The target was a PIG-L family deacetylase.

Target sequence: MNILAIGAHWDDIELGCSLTLKKLKEKGHEIFTVVVCSSQYGKNEDEGMKEDDALECGLKSFDIIGANYIPTEKEPNSKLVYNKKIMQDMEIIASNKKIDCVFTHWFGDVNTDHKTTWEISRTAFRNVKNFFMYQSNSYSDNVNSFKPNYYFSFSNEEYKIKEKLLSQYINEWNRRKDRWSREIFERERYWGHISGNDYAEGFQTGKLVDFFV

Starting minibinder sequence: MSKFFRIVKEKRYGDNVLIKVKIESEDVDEVMKAAKKLNKKRRKKGLLPVQVSKGSDGGVVILFLKPDEKVAKELLKEMRKVIRKYRRRRRR

Folding the sequences together gives this model.
């Protein structure tokens, strides 16, 4: 299969589905990644981590996974709106790489960039056979909760790579590793229990057609 | 114009090629506009975009897939043209 993971921001893919992508790569699938937003935000895009620094961190993380990053025309952080340009760019990726399977943000995500990325994905990938939704950060919604119905499971040894992947983003790692330990690693430990392994990454599924890993 | 437009780094990450280009700070926005125009033309032809970002040490960073090397050369040529045109308007 040709598999695309799309994230709104640098690190979203690694938080949500990185070990799943690595497992799929090891099984002989082709893995592509795309990141929609720049790391920079604010009126003149001069706030946040510089995009070239974030890009090099992300490229190192994707190399560890064995994923091929797809260059895109970046959108400003915190200002993502659905538009024809992004939708066309995602359709071109899907056609050019003959994408069979997509991993995108969950539709109920409270982060507006994540939700908009899902909206773009829903339209652009309407003809893709297999559609998975991940939750990157563990944000609570007062109305909806993320309810995984599909899991990729991992041993303790396999899961050590997750920390290595996230640590490529050195500034985020130094600021957030304690929070990620509580929010990400604990939930994935719980999903491991559900799936009969040490850890798991969990997904809500859309359409699946003859999906075999 | 070539002395104000210099490739300072080229690095490969799998099929991705990253190029850092030193240009004067006042030229960066015009180069970013030129990149958007190129990507609009590419999009009409069903082609993948070239990624261009502002560099942390000034200038711009270009990222493209290895099969698109010809397009990167065309982008660099267009950047030179845009800088020349912008500087002529500024010198008036």
């Amino acid at each position: 299969m040709n598999i695309l993971a799309i994230g709104a921001h640098w690190d979203d893919i690694e938080l949500g589905c990185s070990l799943t992508l690595k497992k799929l790569k090891e099984k002989g699938h082709e893995i592509f990644t795309v990141v929609v937003c720049s790391s920079q935000y604010g009126k003149n895009e001069d706030e946040g981590m510089k995009e070239d620094d974030a890009l090099e961190c992300g490229l190192k993380s994707f190399d560890i996974i064995g994923a091929n990053y797809i260059p895109t025309e970046k959108e400003p952080n915190s200002k993502l709106v659905y538009n024809k340009k992004i939708m066309q760019d995602m359709e071109i990726i899907a056609s050019n790489k003959k994408i069979d399977c997509v991993f995108t943000h969950w539709f109920g995500d409270v982060n507006t960039d994540h939700k908009t990325t899902w909206e773009i994905s829903r339209t652009a990938f309407r003809n893709v056979k297999n559609f998975f939704m991940y939750q990157s950060n563990s944000y609570s919604d007062n109305v909806n909760s993320f309810k995984p119905n599909y899991y990729f499971s991992f041993s303790n040894e396999e899961y050590k790579i997750k920390e290595k992947l996230l640590s490529q983003y050195i500034n985020e790692w130094n600021r957030r590793k304690d929070r990620w330990s509580r929010e990400i690693f604990e939930r994935e430990r719980y999903w491991g229990h559900i799936s009969g392994n040490d850890y798991a990454e969990g997904f809500q599924t859309g359409k699946l057609v003859d999906f075999f890993v | 114009m070539s002395k104000f437009f210099r490739i300072v780094k080229e690095k490969r990450y799998g099929d991705n090629v990253l190029i850092k280009v030193k240009i004067e700070s006042e030229d960066v926005d015009e180069v970013m506009k030129a990149a958007k125009k190129l990507n609009k033309k590419r999009r009409k032809k069903g082609l993948l975009p070239v990624q261009v970002s502002k560099g942390s040490d000034g200038g711009v960073v270009i990222l493209f897939l290895k099969p698109d090397e010809k397009v990167a050369k065309e982008l660099l040529k267009e950047m030179r043209k845009v800088i020349r045109k912008y500087r002529r308007r500024r010198r008036r």

All structures and effects on binding described here were inferred by computer prediction rather than measured.

## Candidate 1

The binder received Pro49Ile and Lys54Tyr. Its loop residue Pro49 had rested on target Thr72, while Lys54 only grazed target Asp52. The pair was predicted to weaken binding greatly, and the starting design remained the parent, the basis for further replacements. Tyr54 reached target Lys43, but the binder shifted, Ile49 found no steady partner, and binder Arg43 lost its salt bridge to target Glu73.

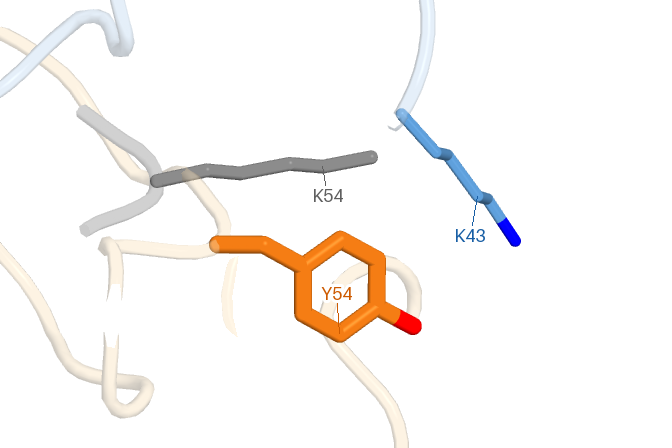
Lys54Tyr near target Lys43, with the old binder overlaid on the new pose (old side chain gray, new orange, target residues blue). In every panel, a dashed line is a polar contact in that particular model; only those that persist from model to model count as bonds in the text.

## Candidate 2

Tyr13Gln, Pro49Met and Leu75Thr came together. On the binder's first strand, Tyr13 had hydrogen-bonded to target Glu56 and leaned on Leu59; Pro49 touched Thr72, and Leu75 had no steady contact. Predicted binding fell sharply. Gln13 bonded to target Asp63 and the Ala67 backbone, and Met49 met Asp89. These gains apparently could not offset losses that included binder Gln51's bond to the target Thr72 backbone.

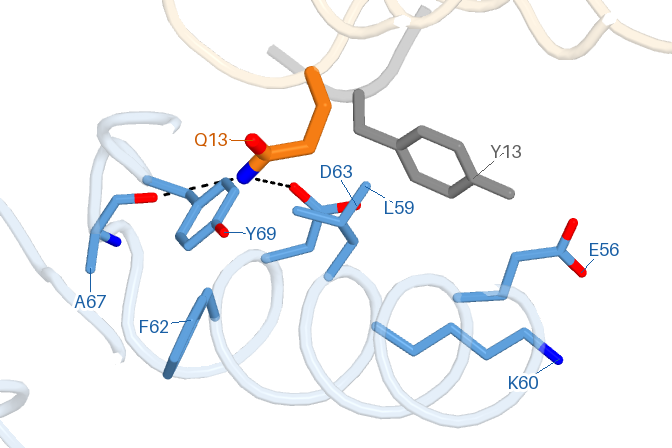
Tyr13Gln with target Glu56, Leu59, Asp63 and Ala67.

## Candidate 3

The replacements were Arg43Asp, Leu63Met and Phe64Pro. From the binder's first helix, Arg43 had formed salt bridges with target Glu73 and Asp89. On the fourth strand, Leu63 covered target Leu55, Tyr69 and Pro71, and Phe64 brushed Pro71. This candidate was predicted to bind more weakly. Asp43 lost both bridges and put a negative charge beside Asp89, a likely penalty, although proline, a poor fit for strands, may have contributed.

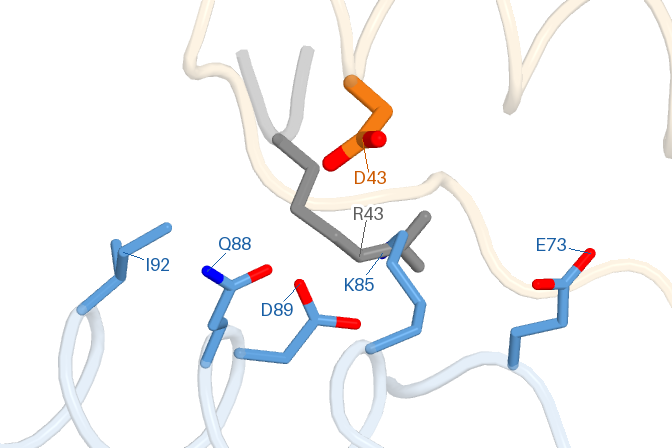
Arg43Asp with target Glu73, Lys85 and Asp89.

## Candidate 4

Tyr13Met replaced the binder's ring beside target Glu56 and Leu59, and Asn39Met replaced an amide that skimmed target Glu73. Weaker binding was predicted. Met13 kept the Leu59 contact but had no hydroxyl to offer Glu56, and Met39 made no lasting contact. The binder's Arg43 and Leu48 also left target Ile92, so both polar and nonpolar losses may have mattered.

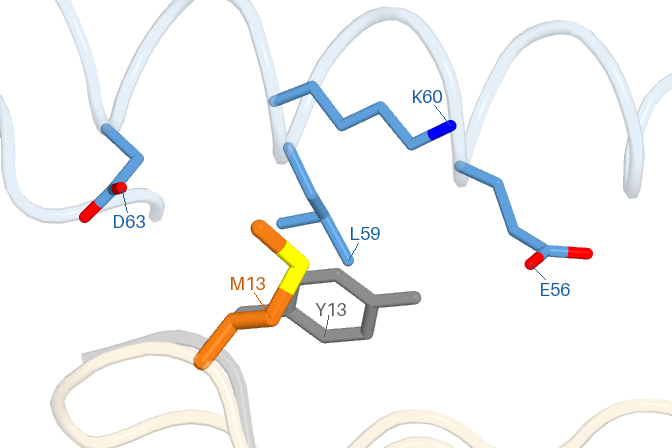
Tyr13Met with target Glu56 and Leu59.

## Candidate 5

Tyr13Gln was paired with Pro49Leu, changing the binder residues that met target Glu56, Leu59 and Thr72. The prediction was a large loss of binding strength. Gln13 again bonded to target Asp63 and the Ala67 backbone, while Leu49 lacked a steady partner. As in candidate 2, binder Asn16 stopped packing against target Tyr69. Neither replacement could be blamed alone.

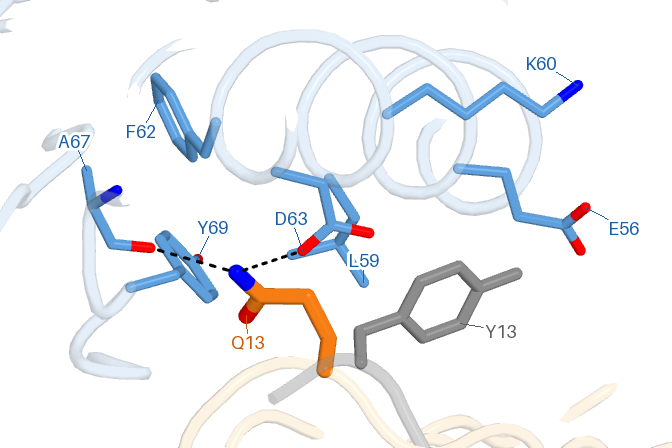
Tyr13Gln with target Leu59, Asp63, Ala67 and Tyr69.

## Candidate 6

Lys9Leu, Asn16Arg and Gln51Lys altered three binder strands. Lys9 had paired with target Glu56, Asn16 had bonded to the Tyr69 backbone, and Gln51 had bonded to Tyr69 and the Thr72 backbone. Together they were predicted to weaken binding severely. No reliable pose emerged, so new contacts could not be assigned. Disturbing several polar attachments at once may have left too little to position the binder.

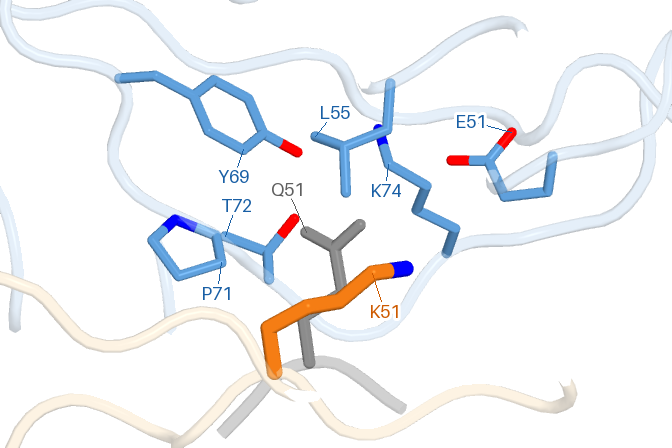
Gln51Lys with target Tyr69, Pro71 and Thr72.

## Candidate 7

This candidate combined Tyr13Gln, Asn16Glu and Met32Ile. The binder's Tyr13 had engaged target Glu56 and Leu59, Asn16 had lain against Tyr69, and Met32 had no steady contact. The set was predicted to strengthen binding, and it became the parent.

Gln13 now lay against target Asn68 and Tyr69, taking over the bond to the Tyr69 backbone, while Glu16 formed a salt bridge with target Lys97. Binder Lys11 gained a bridge to target Asp63, and binder Leu18 settled on target Leu59 and Pro71. Since Gln13 had also appeared in two poorer candidates, its value probably depended on its neighbors.

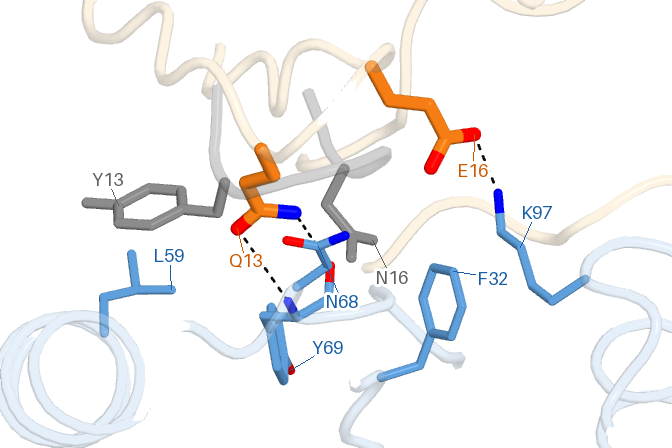
Tyr13Gln and Asn16Glu with target Asn68, Tyr69 and Lys97, the old binder overlaid on the new pose.

## Candidate 8

Lys9Ser shortened the binder's salt-bridge partner for target Glu56, and Leu63His changed a side chain lying on target Leu55 and Pro71. Predicted binding was essentially unchanged, and the parent was kept. Ser9 made no steady contact, but His63 preserved the packing. The Lys9 bridge seemed dispensable, perhaps because binder Lys20 also served Glu56.

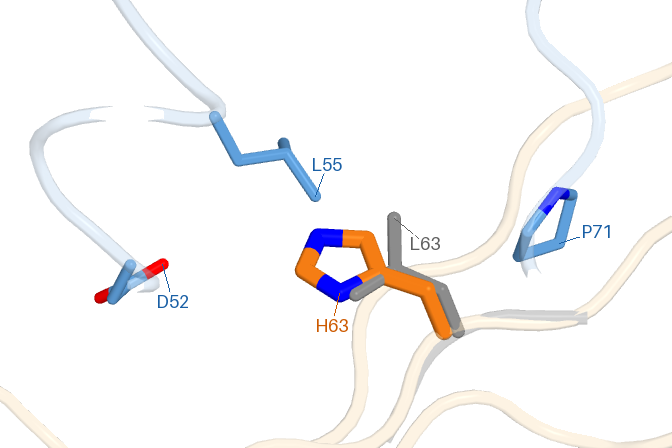
Leu63His with target Leu55 and Pro71.

## Candidate 9

Next came Pro49Met, Lys54Pro and Asp57Lys. In the parent, Pro49 only brushed target residues 71 to 73 and Asp89, Lys54 grazed Asp52, and Asp57 had no regular partner. These were predicted to weaken binding, even though Met49 packed against target Thr72 and Asp89. The contacts did not explain the decline; proline may have strained the binder's third strand.

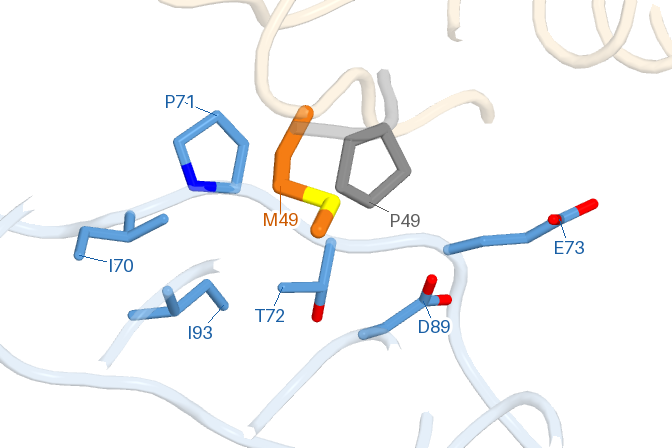
Pro49Met with target Thr72 and Asp89.

## Candidate 10

Lys11Ile replaced the binder lysine paired with target Asp63, and Pro49Gln replaced the lightly touching loop proline. Binding was predicted to stay about level, so the parent stood. Ile11 merely skimmed target Leu59, while Gln49 rested on Asp89. Either the lost bridge mattered little or the new contact compensated.

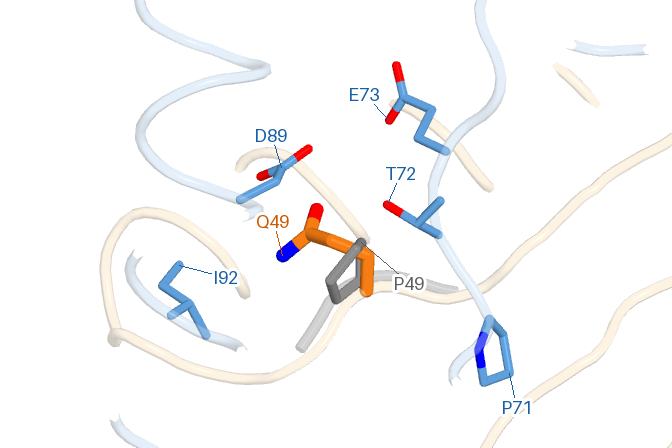
Pro49Gln with target Asp89 and the loop from Pro71 to Glu73.

## Candidate 11

Gln13Tyr was combined with Leu47Lys and Val50Ile. Binder Gln13 had held the target Tyr69 backbone, whereas Leu47 lay marginally against Ile92, and Val50 against Thr72 and Glu73. The result was weaker predicted binding. Tyr13 returned to target Leu59 without the backbone bond, and binder Gln51 lost its bond to the Thr72 backbone. This was consistent with glutamine suiting position 13 alongside Glu16, though the reversal was not tested alone.

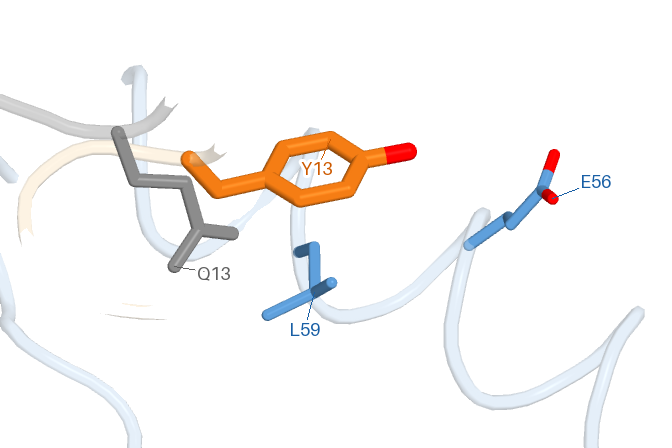
Gln13Tyr with target Glu56 and Leu59, the old binder overlaid on the new pose.

## Candidate 12

Gln51Ile and Leu65Phe altered the binder's face opposite target Pro71, which both original residues touched. Gln51 had also hydrogen-bonded to target Tyr69 and the Thr72 backbone. A steep drop in binding strength was predicted. Ile51 still packed along this loop but could form neither bond, and Phe65 moved to target Ile70. The missing bonds were a plausible cause, though the bulkier ring could have shared responsibility.

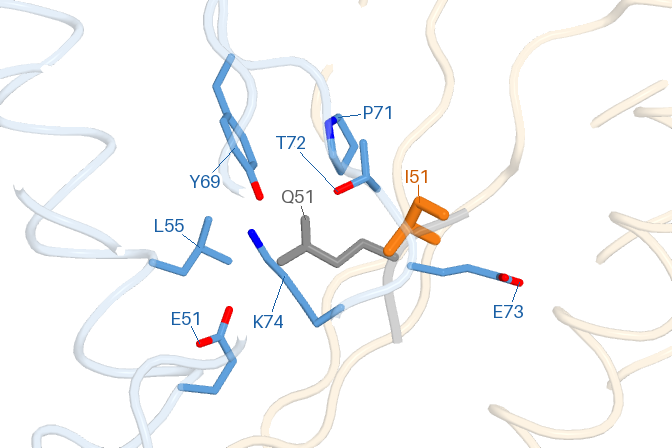
Gln51Ile with target Tyr69, Pro71, Thr72 and Glu73.

## Candidate 13

The binder received Lys9Phe and Ser56Gln, at residues that had bridged to target Glu56 and hydrogen-bonded to target Asp53, respectively. Predicted binding hardly moved, and neither was retained. Gln56 kept the Asp53 bond, and Phe9 only brushed target Leu59. Binder Lys20 also lost its bridge to Glu56, suggesting that this target carboxylate was not an essential anchor.

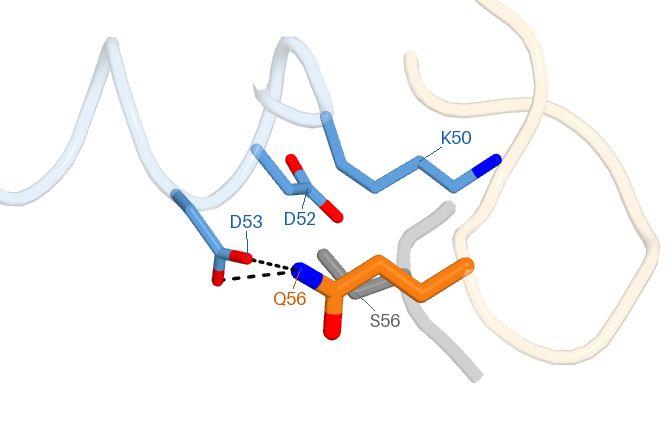
Ser56Gln with target Lys50, Asp52 and Asp53.

## Candidate 14

Leu63Val and Lys66Ala shortened two side chains on the binder's fourth strand. Leu63 had covered target Leu55 and Pro71, while Lys66 had no steady contact. Stronger binding was predicted, making this the new parent. Val63 kept Pro71, binder Lys20 took up the packing on Leu55, and binder Leu48 reached target Asp89. Valine favors strands and its smaller size may have eased the fit, but its effect was not separated from that of Ala66.

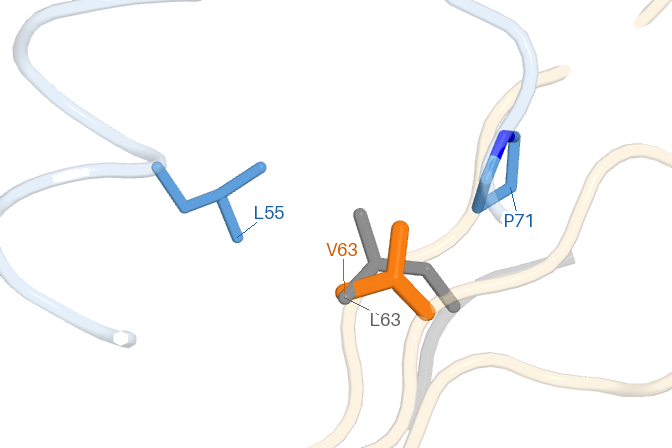
Leu63Val with target Leu55 and Pro71.

## Candidate 15

Lys36Arg and Lys40Glu changed the binder's first helix, where Lys36 had grazed target Glu73 and Lys40 had no lasting partner. They made no appreciable difference to predicted binding and were not kept. The new residues were equally peripheral, which probably explained why even a charge reversal was tolerated.

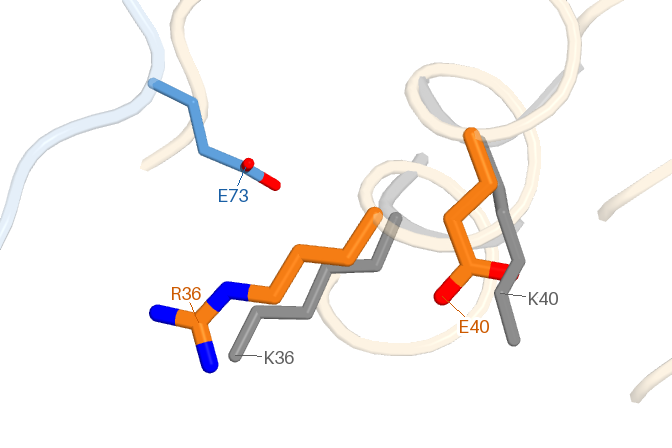
Lys36Arg and Lys40Glu, with target Glu73.

## What the target favored

Candidate 14 was the best design, carrying Tyr13Gln, Asn16Glu, Met32Ile, Leu63Val and Lys66Ala. It was predicted to bind far more strongly than the starting design, with a confidently modelled interface.

Final sequence: MSKFFRIVKEKRQGDEVLIKVKIESEDVDEVIKAAKKLNKKRRKKGLLPVQVSKGSDGGVVIVFLAPDEKVAKELLKEMRKVIRKYRRRRRR

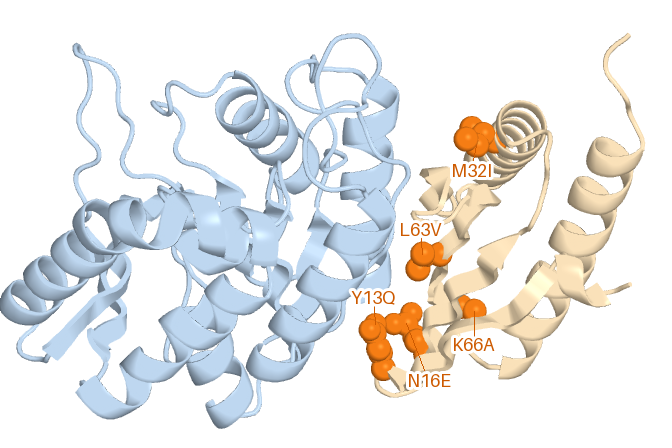
The final complex, with the target pale blue, the binder pale orange and side chains differing from the start as orange spheres.

The predictions favored a binder that met the target's loop from Asn68 to Lys74 with both hydrogen bonds and nonpolar packing. Glutamines at binder positions 13 and 51 supplied the bonds to Tyr69, while the aliphatic Leu18, Val63 and Leu65 gathered around target Pro71. Binder Leu48 covered target Ile92 and Ile93.

Complementary charges surrounded this center: binder Glu16 faced target Lys97, Arg43 faced Glu73 and Asp89, and Lys20 faced Asp52 and Glu56. Binder positions 9, 11, 36, 40 and 56 appeared more permissive.

The predictions disfavored candidates with an acid at binder position 43, isoleucine or lysine at 51, large nonpolar residues at 49, or prolines within strands. Because replacements always came in groups, these preferences were inferences from combinations rather than isolated effects.